Reshaping a minibinder against a bacterial DUF4332 protein

A methionine at the very tip of the target chain marks one edge of this binding site. Beyond it, the bacterial DUF4332 domain-containing protein presents mostly helical surface, with hydrophobic patches bordered by charged side chains.

The target sequence is: MPELVGFIEEAGLEKSNKFLAAVAQPKDRKALAEKWGVDARKLLELGNRADLARIKGIGAIYSDLLEFAGVDTVVELSKRNSDNLYDKIKEVAAEHHVRRLPRLEVVQDWVAQAKSLDRGIFY

The starting binder, a 91-residue minibinder, is: MSKEERKKLFEAFEEIAEFLEKYEFGEDNLFEQLLYLMLVELIKEFGAEAVEKFVEKFLKKIEKEKEIDPEKFLKKFAKMLEEFVEELKNQ

Folding the sequences together gives this model.
């Protein structure tokens, strides 16, 4: 990840929405990875986090919980049942020793926000 | 990651995040995500003690500066981390 910081700064992509747009399409993501000499999988990982960051209240730790729960993107989040997702989050939090848990009402709000957003990243 | 490593990762991240909050970098940028992922890589490769030592070193360096440019903050963090990791590999 440290290798990406200089490239992101030089390209003016520090804002999550601008970075997301730059890596959204697989072709553009691969081209950028080649240009920077970095692993395209790292660009996808950061792109997924930039996509989820469009949801108010989802930071770095909650992005980890969602990834552990099988949710990498806003589109995937929008398809989840809030109660089932909340239960899965509790399960993966215990498995991964994460003590910082969202409340059910927070998870409900995340899913509602996700349903109002368009796809931001493509595979 | 062990329970103790997870606890130390979150403590390190929260300490730096509280520092970032003082300078109002904005919620819509990648800095927090990049900082977190860099700490995750460090702890996975070198363990919790390495993360604790790095964060202490970094915060001491930053406390000596009178003005902190948000964009330079992340670049300095990344550069110091690369140097720290290189030193660990040479031990």
């Amino acid at each position: 990840m440290p290798e990406l910081v200089g490239f992101i700064e030089e390209a003016g992509l520090e804002k999550s929405n601008k970075f997301l747009a730059a890596v959204a399409q697989p072709k553009d993501r691969k081209a950028l990875a080649e240009k920077w000499g970095v692993d395209a999988r790292k660009l996808l990982e950061l792109g997924n986090r930039a996509d989820l960051a469009r949801i108010k209240g989802i930071g770095a730790i909650y992005s980890d919980l969602l990834e552990f729960a099988g949710v990498d993107t806003v589109v995937e989040l929008s398809k989840r049942n809030s109660d089932n997702l909340y239960d899965k989050i509790k399960e993966v939090a215990a498995e991964h020793h994460v003590r910082r848990l969202p409340r059910l009402e927070v998870v409900q709000d995340w899913v509602a926000q996700a349903k109002s957003l368009d796809r931001g990243i493509f595979y | 990651m062990s329970k103790e490593e997870r606890k130390k990762l979150f403590e390190a991240f929260e300490e730096i995040a509280e520092f970032l909050e003082k300078y109002e970098f904005g919620e819509d940028n990648l800095f927090e995500q990049l900082l977190y992922l860099m700490l995750v890589e460090l702890i996975k490769e070198f363990g919790a003690e390495a993360v604790e030592k790095f964060v202490e070193k970094f915060l001491k360096k930053i406390e000596k500066e009178k003005e902190i440019d948000p964009e330079k903050f992340l670049k300095k963090f990344a550069k110091m981390l690369e140097e720290f990791v290189e030193e660990l590999k040479n031990q």

All structures here are models, and every gain, loss or tie in binding is computed rather than measured. Each round makes several substitutions in the parent sequence, the best design so far, and is compared with it.

What affinity change is expected from R6S, L34F, E41I and E82I? A large decrease. In the parent sequence, Arg6 on the first helix lies against target Phe68, His97 and Val98, while second-helix Leu34 meets target Ile8 and Leu46. Glu41 pairs with target Lys42, and fourth-helix Glu82 touches target Pro2. The variant cannot be placed reliably, so its contacts offer no explanation.

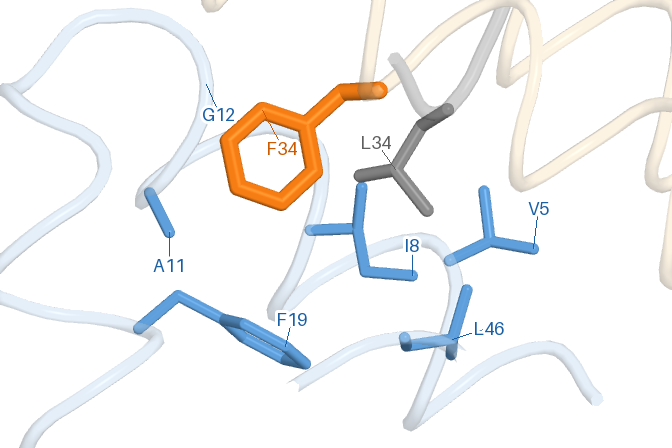
L34F near target Ile8, Phe19 and Leu46, with the old side chain gray, the new one orange and target residues blue. Dashes in these pictures mark polar contacts in a single prediction; a bond that most other predictions lack is treated as absent in the text.

If we introduce K3N, N29H, L34F and M38L, should the binder improve? No, expect a steep decline. Phe34 reaches further, to target Ala11, Gly12 and Phe19, and Leu38 trades target Met1 and Pro2 for Leu4 and Ile8. The binder shifts, and both its Asn3 and Arg6 lose target His97. Extra bulk in the middle may unseat the first helix.

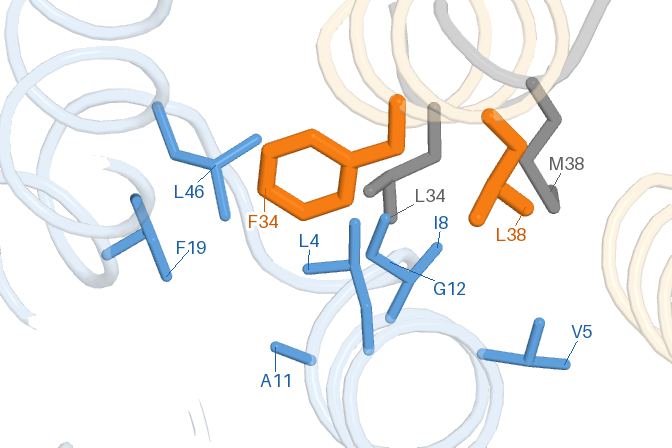
L34F and M38L with target Leu4, Val5, Ile8, Phe19 and Leu46.

Would K3Y, F13Y, K75P and A78Q mature affinity? No, they are predicted to erode it. Tyr3, Tyr13 and Gln78 keep their predecessors' partners, but Pro75 gives up the salt bridge to target Glu9. Proline also lacks a backbone hydrogen-bond donor, so it may disturb the fourth helix.

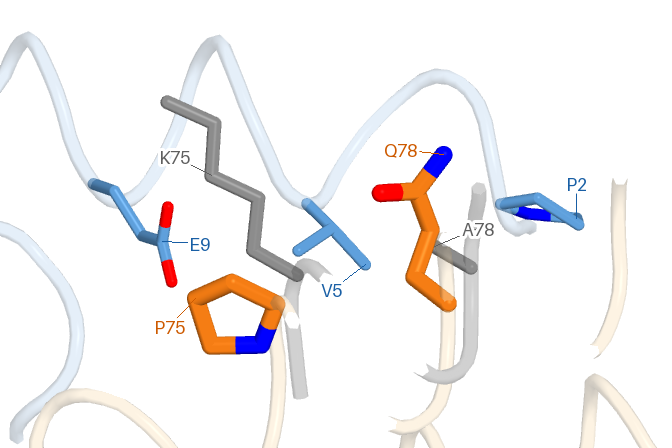
A78Q and K75P with target Pro2, Val5 and Glu9.

Would R6Y, F10V and Q33M make the binder better or worse? Worse, by prediction. Tyr6 hydrogen-bonds to target Asp64 but loses arginine's bond to the target His96 backbone. The smaller Val10 keeps target Ile61 without reaching Val98, and Met33 exchanges target Ala60 for Ala50 and Ala53. The first helix seems less well seated.

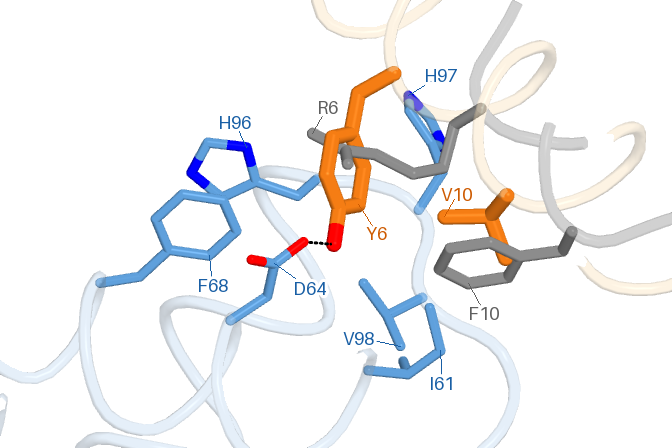
R6Y and F10V with target Ile61, Asp64, Phe68, His96 and Val98.

Does the S2A, F13N, Q33L and E82S variant bind more tightly or more loosely? Far more loosely, in the model. Phe13 covered target Ala60 and Ile61, whereas small, polar Asn13 only grazes Ile61. Leu33 retains target Arg49 but drops Ala60, and Ser82 hardly reaches target Pro2. Uncovering these nonpolar surfaces is a plausible cost.

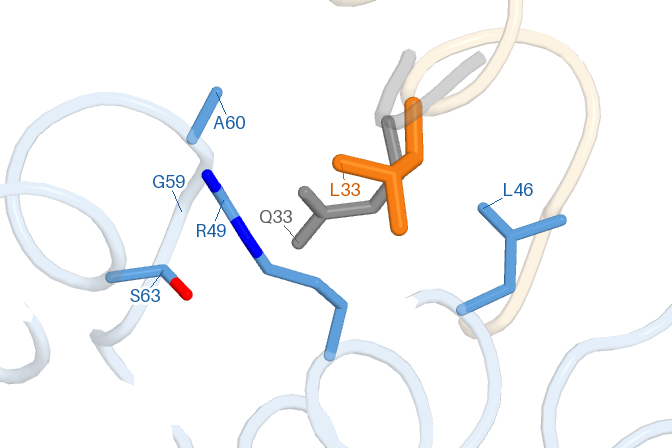
Q33L with target Leu46, Arg49 and Ala60.

How is affinity expected to respond to E14R, D28N and N29R? Hardly at all. Binder Arg14 loses the salt bridge to target Arg100, and Asn28, in a loop, loses backbone hydrogen bonds with target Ser16. Arg29 gains contact with target Ala53 and a bond to the Ile58 backbone. Either these changes offset one another or they matter little. The starting design remains the parent sequence.

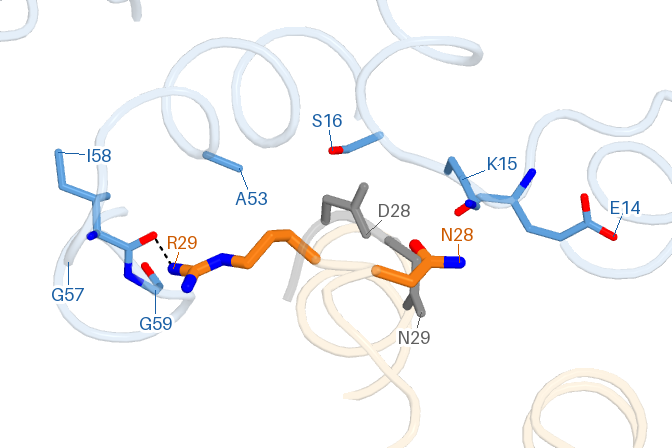
N29R and D28N with target Ser16, Ala53 and Ile58.

Should we expect improvement from R6K, F10R, L30I and L37R? No, a sharp decline is predicted. Arg10 forms a salt bridge with target Asp64, and Arg37 with target Glu45 and Glu67, but they abandon target Ile61 and Arg49, respectively. Lys6 makes no lasting contact, and second-helix Ile30 leaves target Ser16 for Ile8 and Ala50. The new charge pairs apparently cannot repay the lost packing.

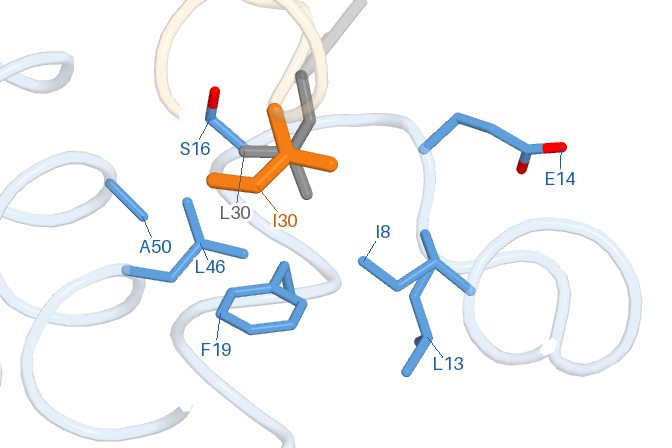
L30I with target Ile8, Glu14, Phe19, Leu46 and Ala50.

Do Q33H, E41I and E71Q count as affinity-maturing? No, computed affinity falls. Gln71 replaces a fourth-helix acid that sat near target Glu9 and Glu14, and hydrogen-bonds to the latter. His33 keeps target Arg49 and Ala60 and adds Gly59. Ile41 still touches target Met1 but loses the bond to its backbone and the Lys42 salt bridge. Which substitution is responsible remains unclear.

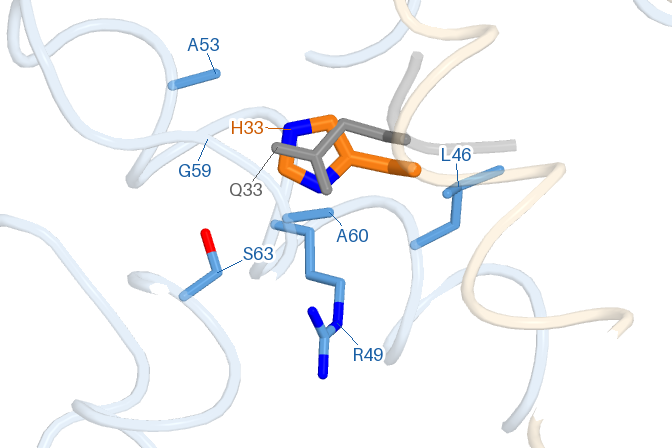
Q33H with target Arg49, Gly59 and Ala60.

Hypothetically, is the binder better or worse with R6V, F10W, L30M and L37Y? It is modelled as worse. Trp10 spreads onto target Asp64, Leu65 and Phe68, but Val6 loses target His97 and the His96 backbone bond. Met30 gives up target Leu46 and backbone pairing with target Glu14, while Tyr37 leaves target Met1 and Arg49 for Leu4 and Leu46. The larger rings seem not to make up for these losses.

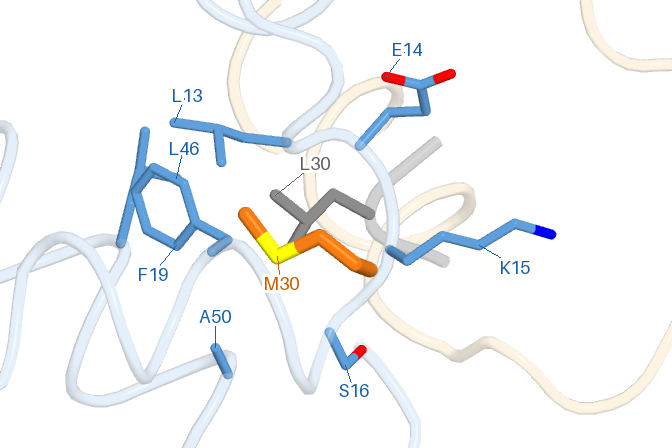
L30M with target Glu14, Ser16, Phe19 and Leu46.

Would D28N, P70S and E71M tighten or loosen binding? The prediction is tighter binding. Met71 rests against target Glu9 and Glu14, where glutamate brought like charges together. Asn28 exchanges bonds with target Ser16 for packing against Lys15, and position 70 stays off the interface. Relieving repulsion is an attractive explanation, though Gln71 also removed that charge in a losing combination, so methionine's packing or the accompanying substitutions may matter. This becomes the parent sequence.

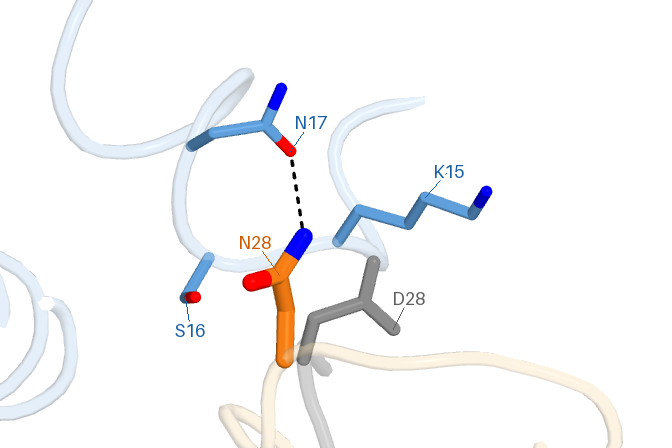
D28N with target Lys15, Ser16 and Asn17.

What is the expected effect of E32I, L34M, L37T and K75R? A decrease in affinity. Met34 adds target Met1, Leu4 and Val5 to leucine's partners, and Arg75 preserves the salt bridge to target Glu9. The shorter Thr37 loses target Arg49, however, and binder Glu41 separates from target Lys42. A broader reach at position 34 may not compensate for a thinner fit at 37.

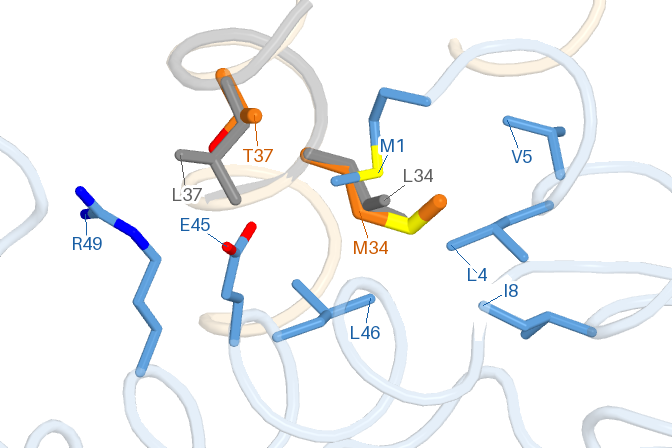
L34M and L37T with target Met1, Val5, Ile8, Leu46 and Arg49.

If we add S2N, K3Q, Q33W and Y36Q, should binding improve? No, expect a large drop. Second-helix Tyr36 lay against target Ala60 and Asp64 and hydrogen-bonded to the acid. Gln36 bonds to target Arg49 instead, while bulky Trp33 extends to target Ala53. Gln3 moves from target His97 to Glu95, and binder Arg6 loses its His96 backbone bond, suggesting that the disturbance spans both helices.

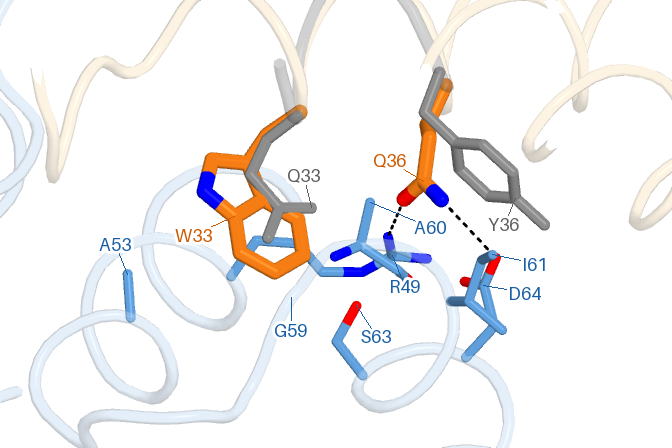
Q33W and Y36Q with target Arg49, Ala53, Ala60 and Asp64.

Would F13Y, E41L, L74Y and L81I mature affinity? No, predicted affinity stays flat. Tyr13 covers target Ala60 and Ile61 as phenylalanine did. Leu41 keeps only packing against target Met1, so glutamate's polar bonds look dispensable in this setting. Tyr74 loosens contact with target Val5, but binder Phe31 picks up Val5 and Ile8, perhaps compensating.

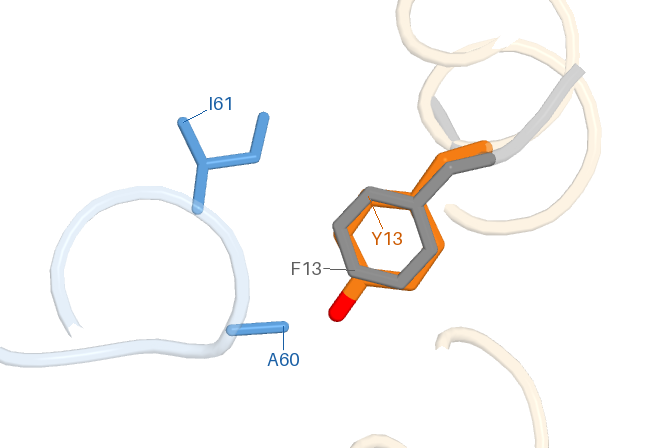
F13Y with target Ala60 and Ile61.

Would R6T, E14D, L34Q and K75N leave the binder better or worse? Worse, the model says. Thr6 loses target His97, the His96 backbone bond and the Asp64 salt bridge that arginine makes in this parent sequence. Polar Gln34 loses hydrophobic target Ile8, and Asn75 holds target Glu9 by a hydrogen bond instead of a salt bridge. Binder Asp14 switches from target Arg100 to Arg99. The loss may be cumulative.

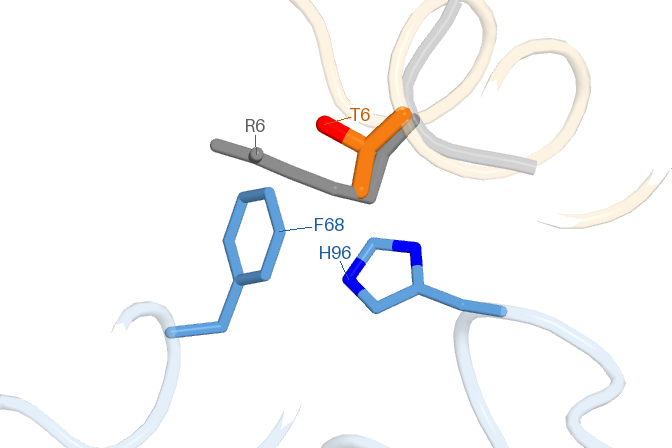
R6T with target Phe68 and His96, the old binder laid onto the new pose.

Does the N28Y, E32N and L34W variant bind more tightly or more loosely? Much more loosely, as computed. Tyr28 loses target Lys15, and Asn32 remains marginal. Trp34 keeps target Ile8 and Leu46 and adds Val5. The modest contact changes do not explain so large a fall, although a ring at position 34 may be hard to accommodate.

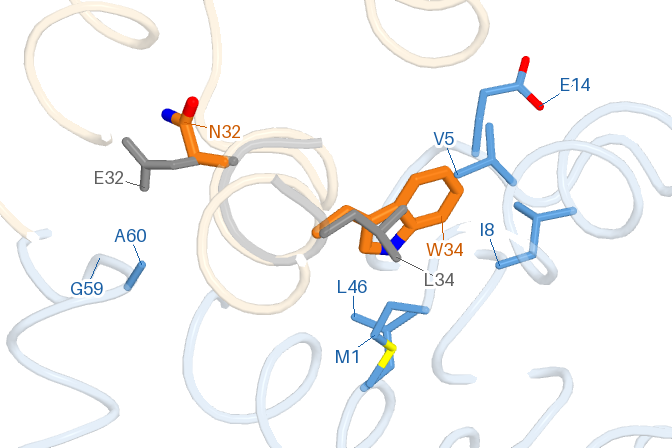
L34W and E32N with target Val5, Ile8, Leu46 and Ala60.

What affinity change should F10I, E14V, A78Y and L81A bring? None to speak of is predicted. Ile10 still bridges target Ile61 and Val98. Binder Val14 surrenders the salt bridge to target Arg100, again without a net penalty. Tyr78 retains target Pro2 but not Val5, and Ala81 sheds only a faint contact. These positions appear to have some latitude.

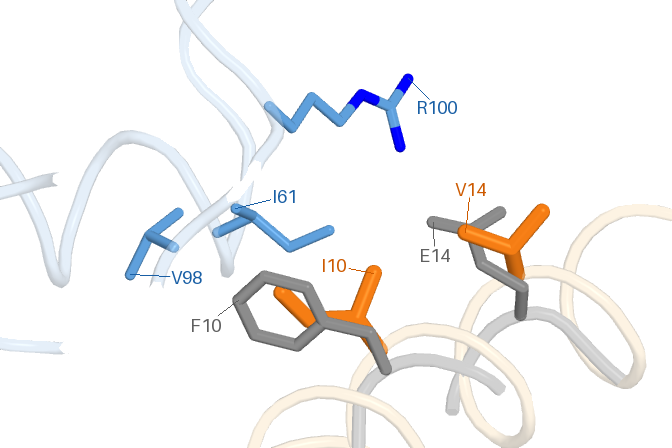
F10I and E14V with target Ile61, Val98 and Arg100.

Should F10L, N28W, Y36I and L37I improve the binder? No, expect a severe decline. They replace residues that touched target Ile61, Lys15, Asp64 and Arg49, respectively, and no dependable arrangement of the complex emerges. Losing the tyrosine hydroxyl and putting adjacent beta-branched residues in a helix could both hurt, but there are no contacts to confirm it.

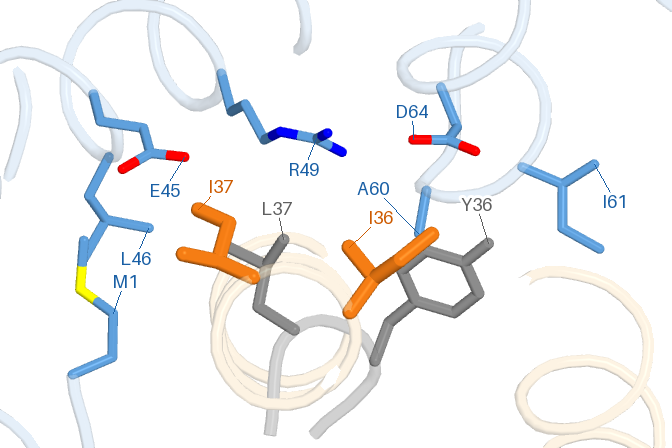
L37I and Y36I with target Met1, Arg49, Ala60 and Asp64.

Are F10Y, E24G, N29V and E82K affinity-maturing? Yes, predicted affinity rises. Val29, at the start of the second helix, settles against target Ala53, where asparagine only brushed target Ser16. Tyr10 retains target Ile61 and Val98, Lys82 retains target Pro2, and Gly24 sits in a loop off the interface. The new nonpolar contact may help, though it is never tested alone and binder Leu34 loses target Ile8. These substitutions are kept.

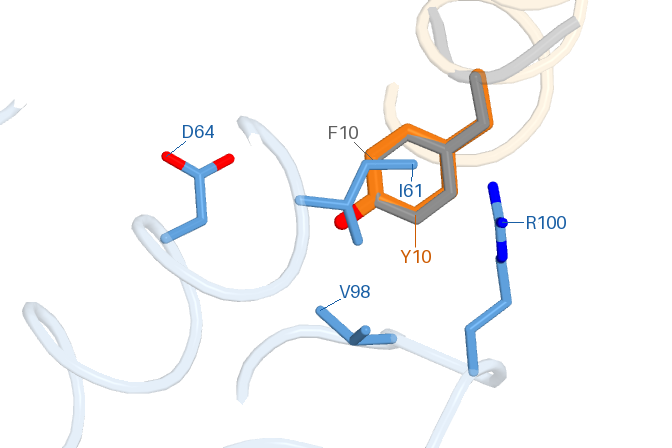
F10Y with target Ile61, Asp64, Val98 and Arg100.

The best design carries F10Y, E24G, D28N, N29V, P70S, E71M and E82K. Its interface is modelled confidently, and it is predicted to bind far better than the starting design.

Its sequence is: MSKEERKKLYEAFEEIAEFLEKYGFGENVLFEQLLYLMLVELIKEFGAEAVEKFVEKFLKKIEKEKEIDSMKFLKKFAKMLKEFVEELKNQ

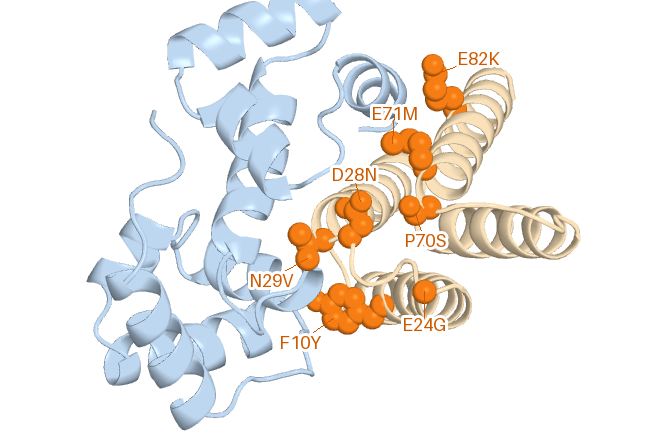
The final complex, with the target pale blue, the binder pale orange and side chains that differ from the start as orange spheres.

So what does this target want? The predictions favor a second helix with leucines at binder positions 30, 34 and 37, covering target Phe19, Leu46, Met1 and Arg49. Beside them, they favor Gln33 against target Arg49 and Ala60, and Tyr36 bonded to target Asp64. On the first helix, they favor Arg6 reaching target Asp64, Phe68 and the His96 backbone, tyrosine at 10 across target Ile61 and Val98, and an aromatic ring at 13 over target Ala60. Phenylalanine or isoleucine also appears acceptable at 10.

Around that core, the favored designs place Val29 against target Ala53, uncharged Met71 beside target Glu9 and Glu14, and Lys75 in a salt bridge with target Glu9. The binder's salt bridges from positions 14 and 41 look negotiable.

The predictions argue against rings at binder positions 28 and 34, proline at 75, and replacing Arg6, Gln33, Tyr36 or the three leucines. Since substitutions always came in groups, these are patterns rather than isolated effects, but they suggest that new contacts are seldom worth disturbing the core.